# A helical minibinder against a tick cullin

The binder covered a mostly helical surface where exposed aromatic and aliphatic side chains lay between charged groups. That surface belonged to the cullin N-terminal domain-containing protein of Rhipicephalus microplus. All structures and binding effects described here were computed, not measured.

Target sequence: MAPLSAKKNAKVERIKMSSHQTDNRSTEDLWLALEKAFHEIQETRSFSQGFNELYRCAYTMVRRNTGERLYNGLRDAIAKFLAKNVRPVVLAKTGEDFLQELNQAWKDHQQSMAMICDIVMYLDIAYASLNNVDSVDKMGVVRVYGRGGVLRRRT

Starting binder, 74 residues: MEEIDLSLLDSRGRRMYKALYSLYKDLVKESGPEESDEIFDEFLEIAKEYSRQEGDPDFYRIVKELIEEYRDEQ

Here is the predicted structure of the unmutated complex.
């Protein structure tokens, strides 16, 4: 038998350890950089850090076997932003203004999720599909429909 | 290198190939020969899966050509 598939991930981590010129940040610092970017994207559809830098942060977290932390952290960040920054604004409107505000919130969210999905592409490829959890794109859709859609009547 | 037509990629694909290629080069520079071969295979699979998910076979072909060319220049 060839047990090489499980050991490829360990070899990638060893590669990271052999280089002092790549990413020396702790996993917590990688997450904090990503968390800041996710918040900026959700607020303004922009981010102050470089795309390649953010992509490397997400890649590195997954290669360090901390993909679950990134996935759960992102899920929680999206849910928190929607609940605290989006839902109250939308629900404060009535009638036609409600529908307009909901439509704008949906458009803003879709733009935010597109940017986030690009940054965390490796998470989808190497973590989400292998662990049978929702892709990041679906994660964003479920959070919106679960709060404002017909499909989630129990809450 | 002469046939790498980046205009075949949309703006998202261009951003993604640049991030992948930049990261590939950094990892290879910091690695020995055995690790470099493993990194090469890994990045081919990343590009292949992205192409499959996006329905864009040009992405895999372009990334493969870029990292093959870099590997050959070592």
């Amino acid at each position: 038998m060839a047990p090489l598939s499980a050991k490829k991930n360990a070899k990638v981590e060893r590669i990271k350890m052999s280089s002092h010129q790549t990413d020396n940040r702790s996993t917590e610092d990688l997450w904090l950089a990503l968390e800041k970017a996710f918040h900026e994207i959700q607020e303004t559809r922009s981010f102050s850090q470089g795309f390649n830098e953010l992509y490397r942060c997400a890649y590195t977290m997954v290669r360090r076997n901390t993909g679950e932390r990134l996935y759960n952290g992102l899920r929680d960040a999206i849910a928190k932003f929607l609940a605290k920054n989006v839902r109250p604004v939308v629900l404060a409107k009535t009638g036609e203004d409600f529908l307009q505000e909901l439509n704008q919130a949906w458009k803003d969210h879709q733009q935010s999720m597109a940017m986030i999905c690009d940054i965390v592409m490796y998470l989808d490829i190497a973590y989400a599909s292998l662990n049978n959890v929702d892709s990041v794109d679906k994660m964003g859709v479920v959070r919106v429909y679960g709060r404002g859609g017909v499909l989630r009547r129990r809450t | 290198m002469e046939e790498i037509d980046l205009s075949l990629l949309d703006s998202r694909g261009r951003r993604m190939y640049k991030a992948l290629y930049s990261l590939y080069k950094d990892l290879v520079k910091e690695s020995g020969p055995e690790e470099s071969d493993e990194i090469f295979d890994e990045f081919l699979e990343i590009a292949k899966e992205y192409s499959r998910q996006e329905g864009d076979p040009d992405f895999y072909r372009i990334v493969k050509e870029l990292i093959e060319e870099y590997r050959d220049e070592q």

The binder's first helix ran across the target's Asp118, Met121, Phe51, Tyr55, Arg56 and Tyr59, reaching Thr22 in a loop. Its second helix met Tyr59, Arg63, Met121, Tyr122 and Ile125. This design served as the first lead, and each variant was built on the current lead and compared with it.

## 1. Serine at position 30

The first edit put serine in place of the binder's Glu30, which lay against the target's Thr22. Predicted binding was essentially unchanged, so the lead stayed. Serine only grazed Thr22, suggesting that this loop contact contributed little to the starting design.

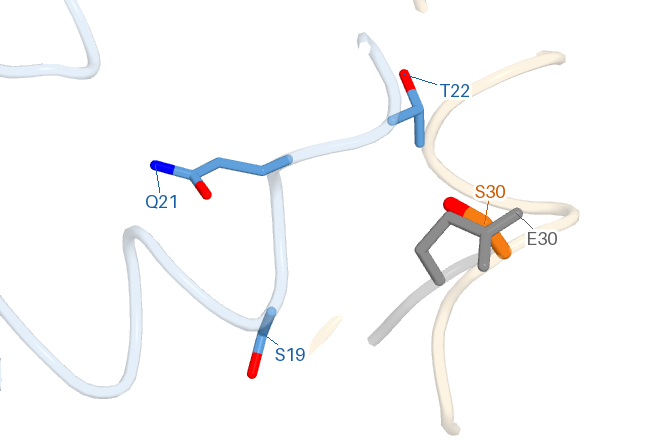
Serine in place of Glu30 near target Ser19, Gln21 and Thr22, with the old side chain gray, the new one orange and target residues blue. These views use one predicted model apiece and draw its polar contacts as dashes; a bond that most other predictions lack is treated as absent in the text.

## 2. Glutamine at 19, asparagine at 31

This variant had glutamine in place of Ala19, which nestled against the target's Phe51 and Tyr55, and asparagine in place of Ser31, which had no lasting target contact. It underperformed badly in silico and was dropped. No reliable bound structure emerged. A long polar side chain may have crowded the aromatic rings, although the edits were not separated.

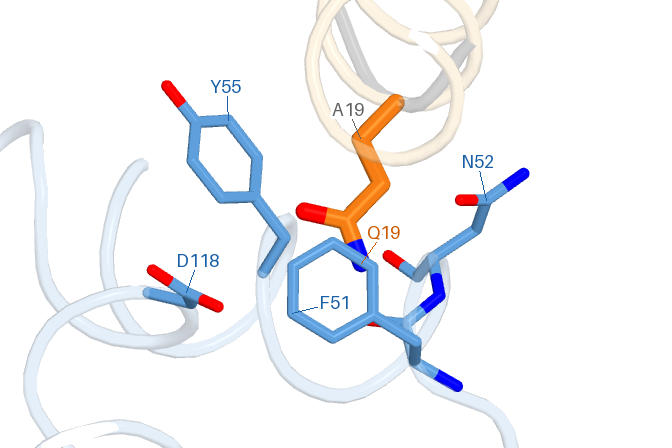
Glutamine in place of Ala19, with target Phe51, Asn52, Tyr55 and Asp118.

## 3. Methionine at position 12

Methionine went in place of the binder's Arg12, which rested on the target's Asp118 and formed a salt bridge with it. The variant was a far poorer predicted binder and was discarded. Its placement on the target was uncertain. Methionine is long and flexible but uncharged, so the lost ion pair was the likely cause.

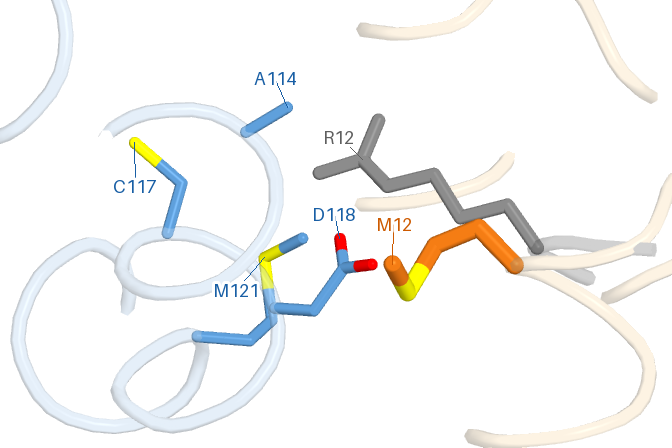
Methionine in place of Arg12, with target Ala114, Cys117, Asp118 and Met121.

## 4. Asparagine at 42, phenylalanine at 54

Asparagine in place of Glu42 came with phenylalanine in place of Glu54. Glu42 had hydrogen-bonded to the target's Tyr59 and Tyr122 and paired with its Arg63, while Glu54 had no regular partner there. The variant ranked worse and was not kept. Its binding mode was unresolved. A shorter, neutral amide could not replace Glu42's salt bridge, a plausible explanation, though the phenylalanine may also have mattered.

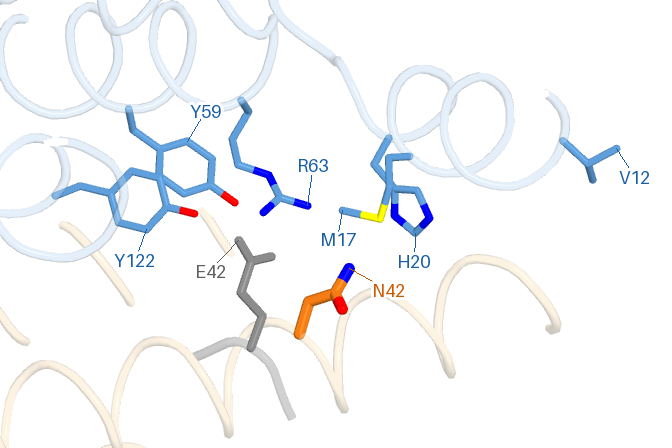
Asparagine in place of Glu42, with target residues including Tyr59, Arg63 and Tyr122.

## 5. Lysine at 12, aspartate at 19

The binder received lysine in place of Arg12, the partner of target Asp118, and aspartate in place of Ala19, which faced target Phe51 and Tyr55. Predicted binding was weaker, and the lead stood. No trustworthy pose was found. Burying a carboxylate against aromatic rings is usually costly, but lysine might also have been an imperfect substitute for arginine.

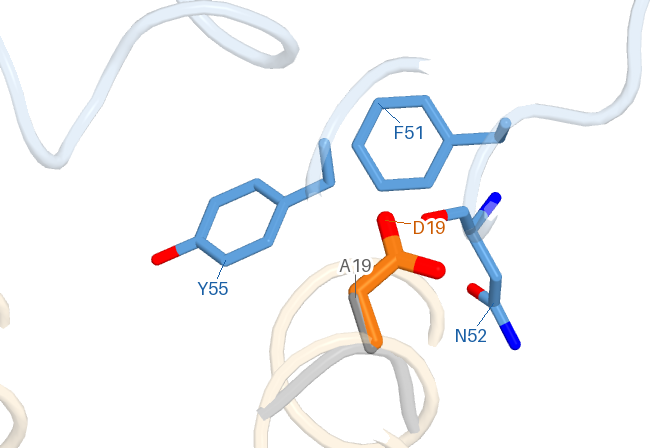
Aspartate in place of Ala19, with target Phe51, Asn52 and Tyr55.

## 6. Lysine at position 35

Lysine was put in place of Glu35, a second-helix residue that only brushed the target's Arg14. This variant outperformed the current lead by a wide margin in silico and replaced it. Lys35 made no consistent target contact, so the contacts did not explain the gain. Reversing a charge in an acidic stretch of the binder may have eased repulsion within it.

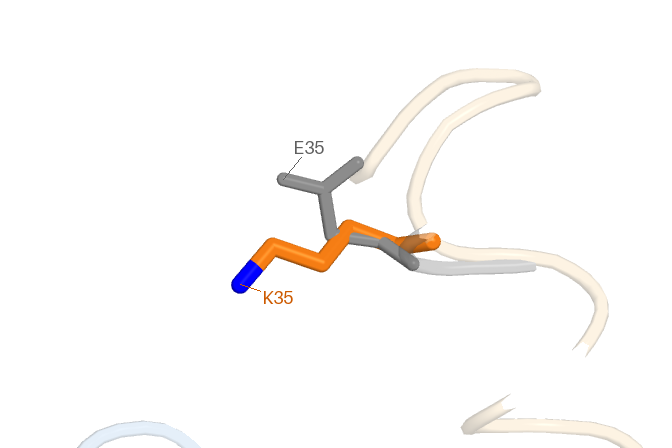
Lysine in place of Glu35, with no target residue near enough to draw.

## 7. Alanine at position 27

Alanine went in place of the binder's Leu27, which leaned on the target's Tyr59. The variant was expected to be a much weaker binder and was set aside. It could not be placed with confidence. A methyl group probably left uncovered the part of the ring that leucine had shielded.

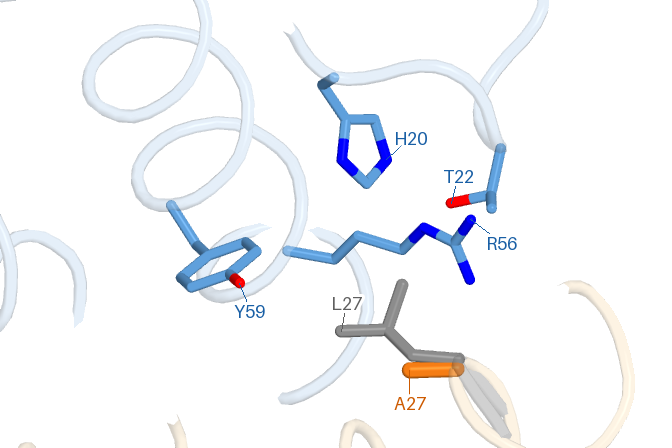
Alanine in place of Leu27, with target His20, Thr22, Arg56 and Tyr59.

## 8. Isoleucine at 50, lysine at 52

This variant combined isoleucine in place of Tyr50, which contacted the target's Met121, with lysine in place of Arg52, which had no stable target contact. It ranked far worse, and neither edit was retained. Without a dependable structure, altered packing at Met121 could not be told apart from an effect on the binder's own fold.

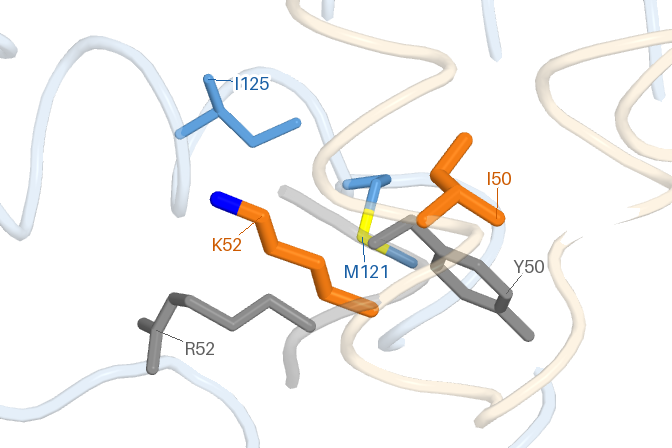
Isoleucine in place of Tyr50 and lysine in place of Arg52, with target Met121 and Ile125.

## 9. Methionine at 15, isoleucine at 50

Methionine in place of Arg15 accompanied isoleucine in place of Tyr50. Arg15 had lain against target Phe51 while bridging to Asp118, and Tyr50 had touched target Met121. Predicted binding was much weaker, leaving the lead unchanged. The pose was again uncertain. Losing a positive charge beside Asp118 was a plausible cause, but the isoleucine could have contributed.

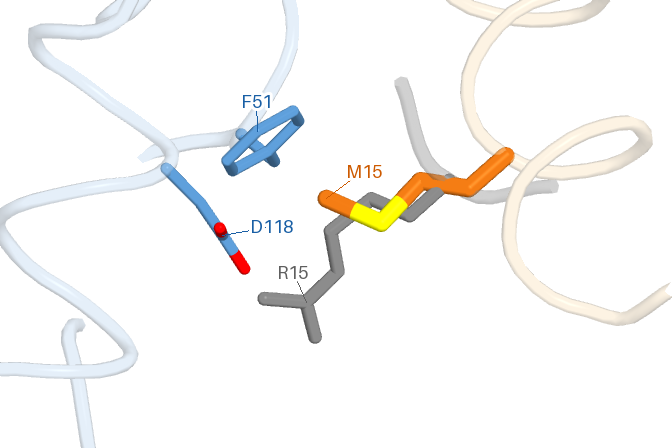
Methionine in place of Arg15, with target Phe51 and Asp118.

## 10. Histidine at 16, isoleucine at 50

Here histidine in place of Met16 accompanied isoleucine in place of Tyr50. Met16 had sat among the target's Phe51, Tyr55, Asp118 and Met121, with Tyr50 also against Met121. The variant was a better predicted binder and became the current lead.

His16 hydrogen-bonded to Tyr55 and Asp118 and lay against Asp118 and Met121, while Ile50 reached both Met121 and Ile125. Elsewhere, the binder's Arg12, Leu20 and Leu23 lost packing against Asp118, Met121 and Tyr55, respectively. Histidine can fill space while satisfying polar groups, which may have suited this mixed pocket. Neither edit was tested alone, but Ile50 was evidently acceptable with this partner.

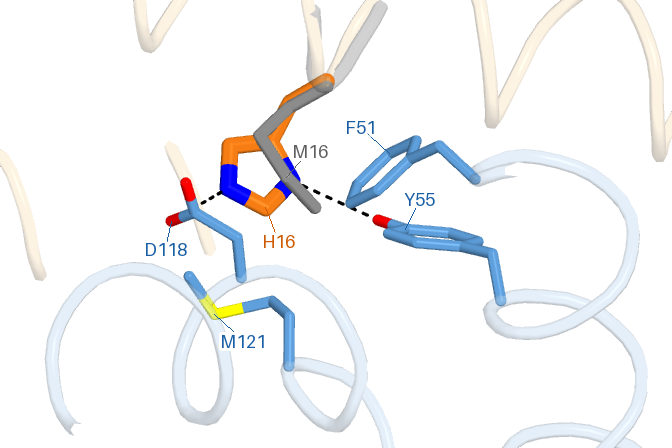
Histidine in place of Met16, with target Phe51, Tyr55, Asp118 and Met121.

## 11. Lysine at position 15

Lysine went in place of the binder's Arg15, which touched target Phe51 and paired with Asp118. The variant ranked better and took over as the current lead. Lys15 kept both interactions, so the contacts offered no clear reason for the gain. Its slimmer tip may have fitted more easily beside the binder's Arg12 and His16.

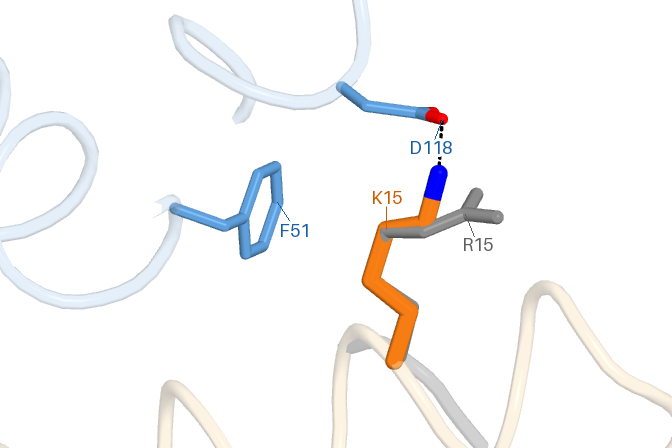
Lysine in place of Arg15, with target Phe51 and Asp118.

## 12. Arginine at position 18

The edit was arginine in place of Lys18, which skimmed the target's Asn52. The variant performed about equally in silico and was not adopted. Arginine made the same marginal contact, consistent with a rim position that accepted either basic residue.

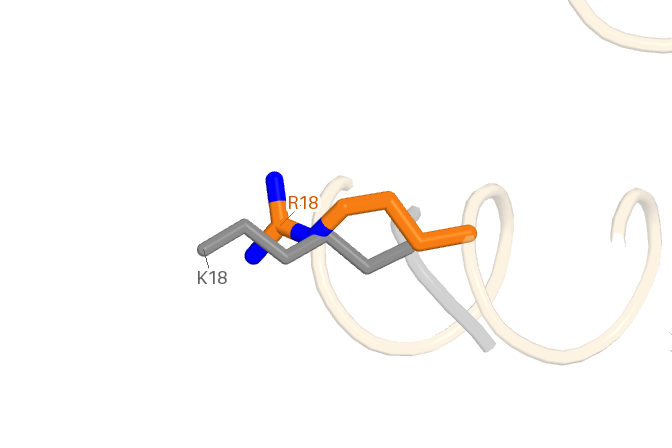
Arginine in place of Lys18, with no target residue within drawing range.

## 13. Glutamate at 22, arginine at 29

Glutamate was placed instead of Ser22, which grazed target Asn52, and arginine instead of Lys29, which had no persistent target contact. The variant underperformed in silico and was rejected. Neither position gained a partner, and a hydrogen bond that the current lead made from Glu30 to target Thr22 disappeared. The harm may therefore have been indirect.

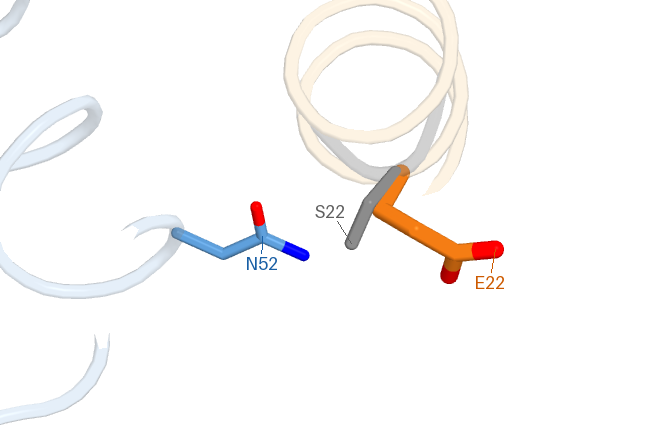
Glutamate in place of Ser22, with target Asn52.

## 14. Alanine at 12, aspartate at 30

Alanine in place of Arg12 came with aspartate in place of Glu30. Arg12 had paired with target Asp118, and in the current lead Glu30 contacted and hydrogen-bonded to Thr22 while bridging to Arg56. A far weaker binder was predicted, so the lead remained.

Ala12 lost hold of the target, and Asp30 kept only the Arg56 salt bridge. Since methionine alone at 12 had been damaging and serine at 30 neutral, the missing arginine was the likelier cause, though both comparisons came from the starting design.

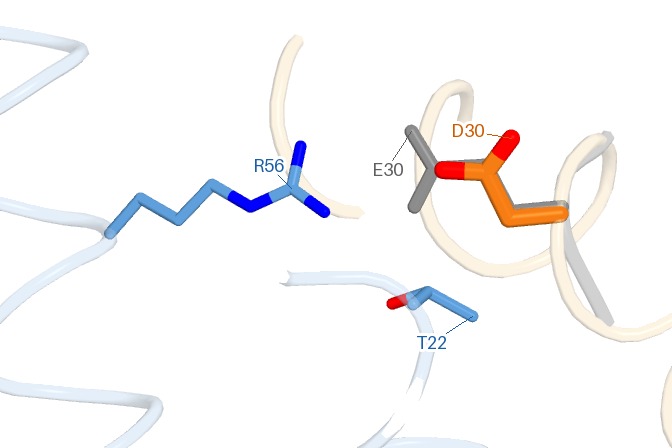
Aspartate in place of Glu30, with target Thr22 and Arg56.

## 15. Alanine at 7, glutamate at 22

This variant carried alanine in place of Ser7, a loop residue without steady target contact, and glutamate in place of Ser22, at the fringe of target Asn52. It was a poorer predicted binder and was not pursued. Contacts at both positions were unchanged and gave no explanation. Glu22 was common to this variant and variant 13, making it the suspect without proving it responsible.

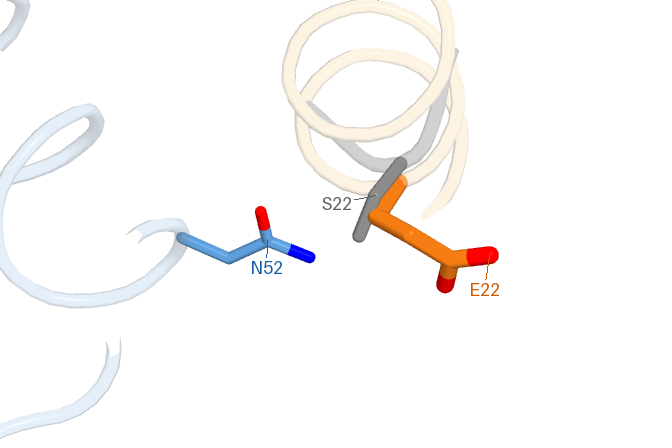
Glutamate in place of Ser22, beside target Asn52.

## 16. Isoleucine at position 23

Isoleucine went in place of the binder's Leu23, which sat against target Arg56 and Tyr59. The variant ranked far worse and was dropped. Ile23 kept those neighbours and added Tyr55, but the binder shifted and its Glu30 came away from Thr22. Isoleucine branches closer to the backbone than leucine, which probably disturbed how the helix seated despite the added contact.

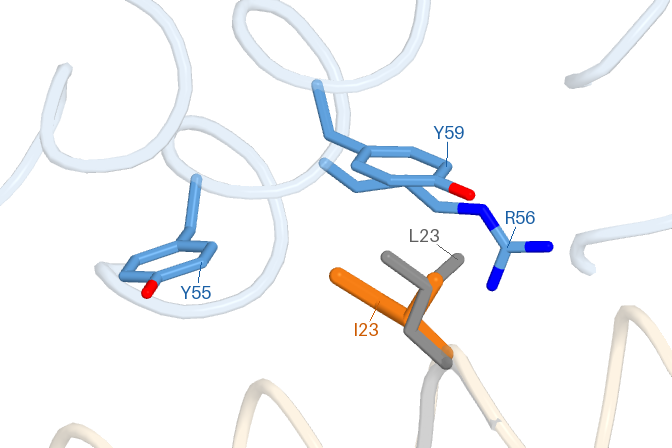
Isoleucine in place of Leu23, with target Tyr55, Arg56 and Tyr59.

## 17. Methionine at 15, isoleucine at 23

Methionine in place of Lys15 was paired with isoleucine in place of Leu23. Lys15 had touched target Phe51 and bridged to Asp118, while Leu23 had rested on Arg56 and Tyr59. Predicted binding was far weaker, and the lead held.

Met15 lay against Phe51 and Asp118 without the salt bridge, Ile23 again added Tyr55, and the binder's Glu30 lost its pairing with Arg56. Because Ile23 alone had been so damaging, methionine's share could not be judged.

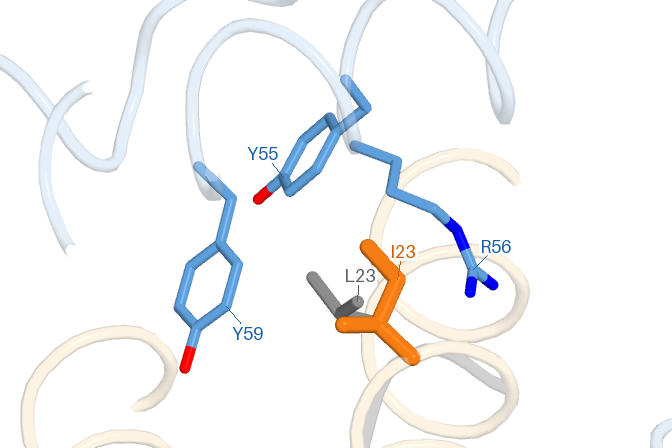
Isoleucine in place of Leu23, shown beside target Tyr55, Arg56 and Tyr59.

## The final design and what the target favors

The best design overall was variant 11, which carried Lys15, His16, Lys35 and Ile50. It ranked far better than the start, with a confidently predicted interface.

Final sequence: MEEIDLSLLDSRGRKHYKALYSLYKDLVKESGPEKSDEIFDEFLEIAKEISRQEGDPDFYRIVKELIEEYRDEQ

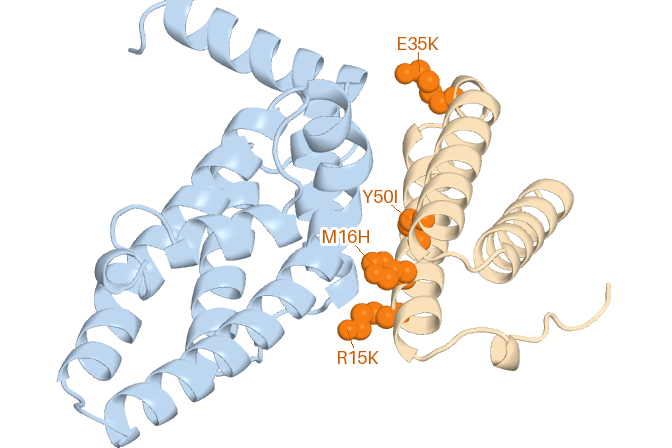
The final complex, with the target pale blue, the binder pale orange and side chains that differ from the start as orange spheres.

Around the target's Asp118, the predictions favor positive charge from the binder: arginine at 12 and lysine at 15, whose aliphatic stem also meets Phe51. They favor histidine at 16, hydrogen-bonding to Tyr55 and Asp118, together with isoleucine at 50 against Met121 and Ile125. Lysine at 35 is favored too, without an evident target partner.

Across the target's Phe51, Tyr55 and Tyr59, the predictions favor closely fitted nonpolar side chains: alanine at binder position 19 and leucines at 23 and 27. They also support keeping Glu42 against target Tyr59, Arg63 and Tyr122. The binder's Leu20, Asp26, Phe43, Ile46 and Glu49 completed the modelled interface but were never varied.

The clearest predicted liabilities are an uncharged residue at 12, isoleucine at 23 and alanine at 27. On evidence from paired edits only, the predictions also discourage larger polar residues at 19, methionine at 15, glutamate at 22 and asparagine at 42.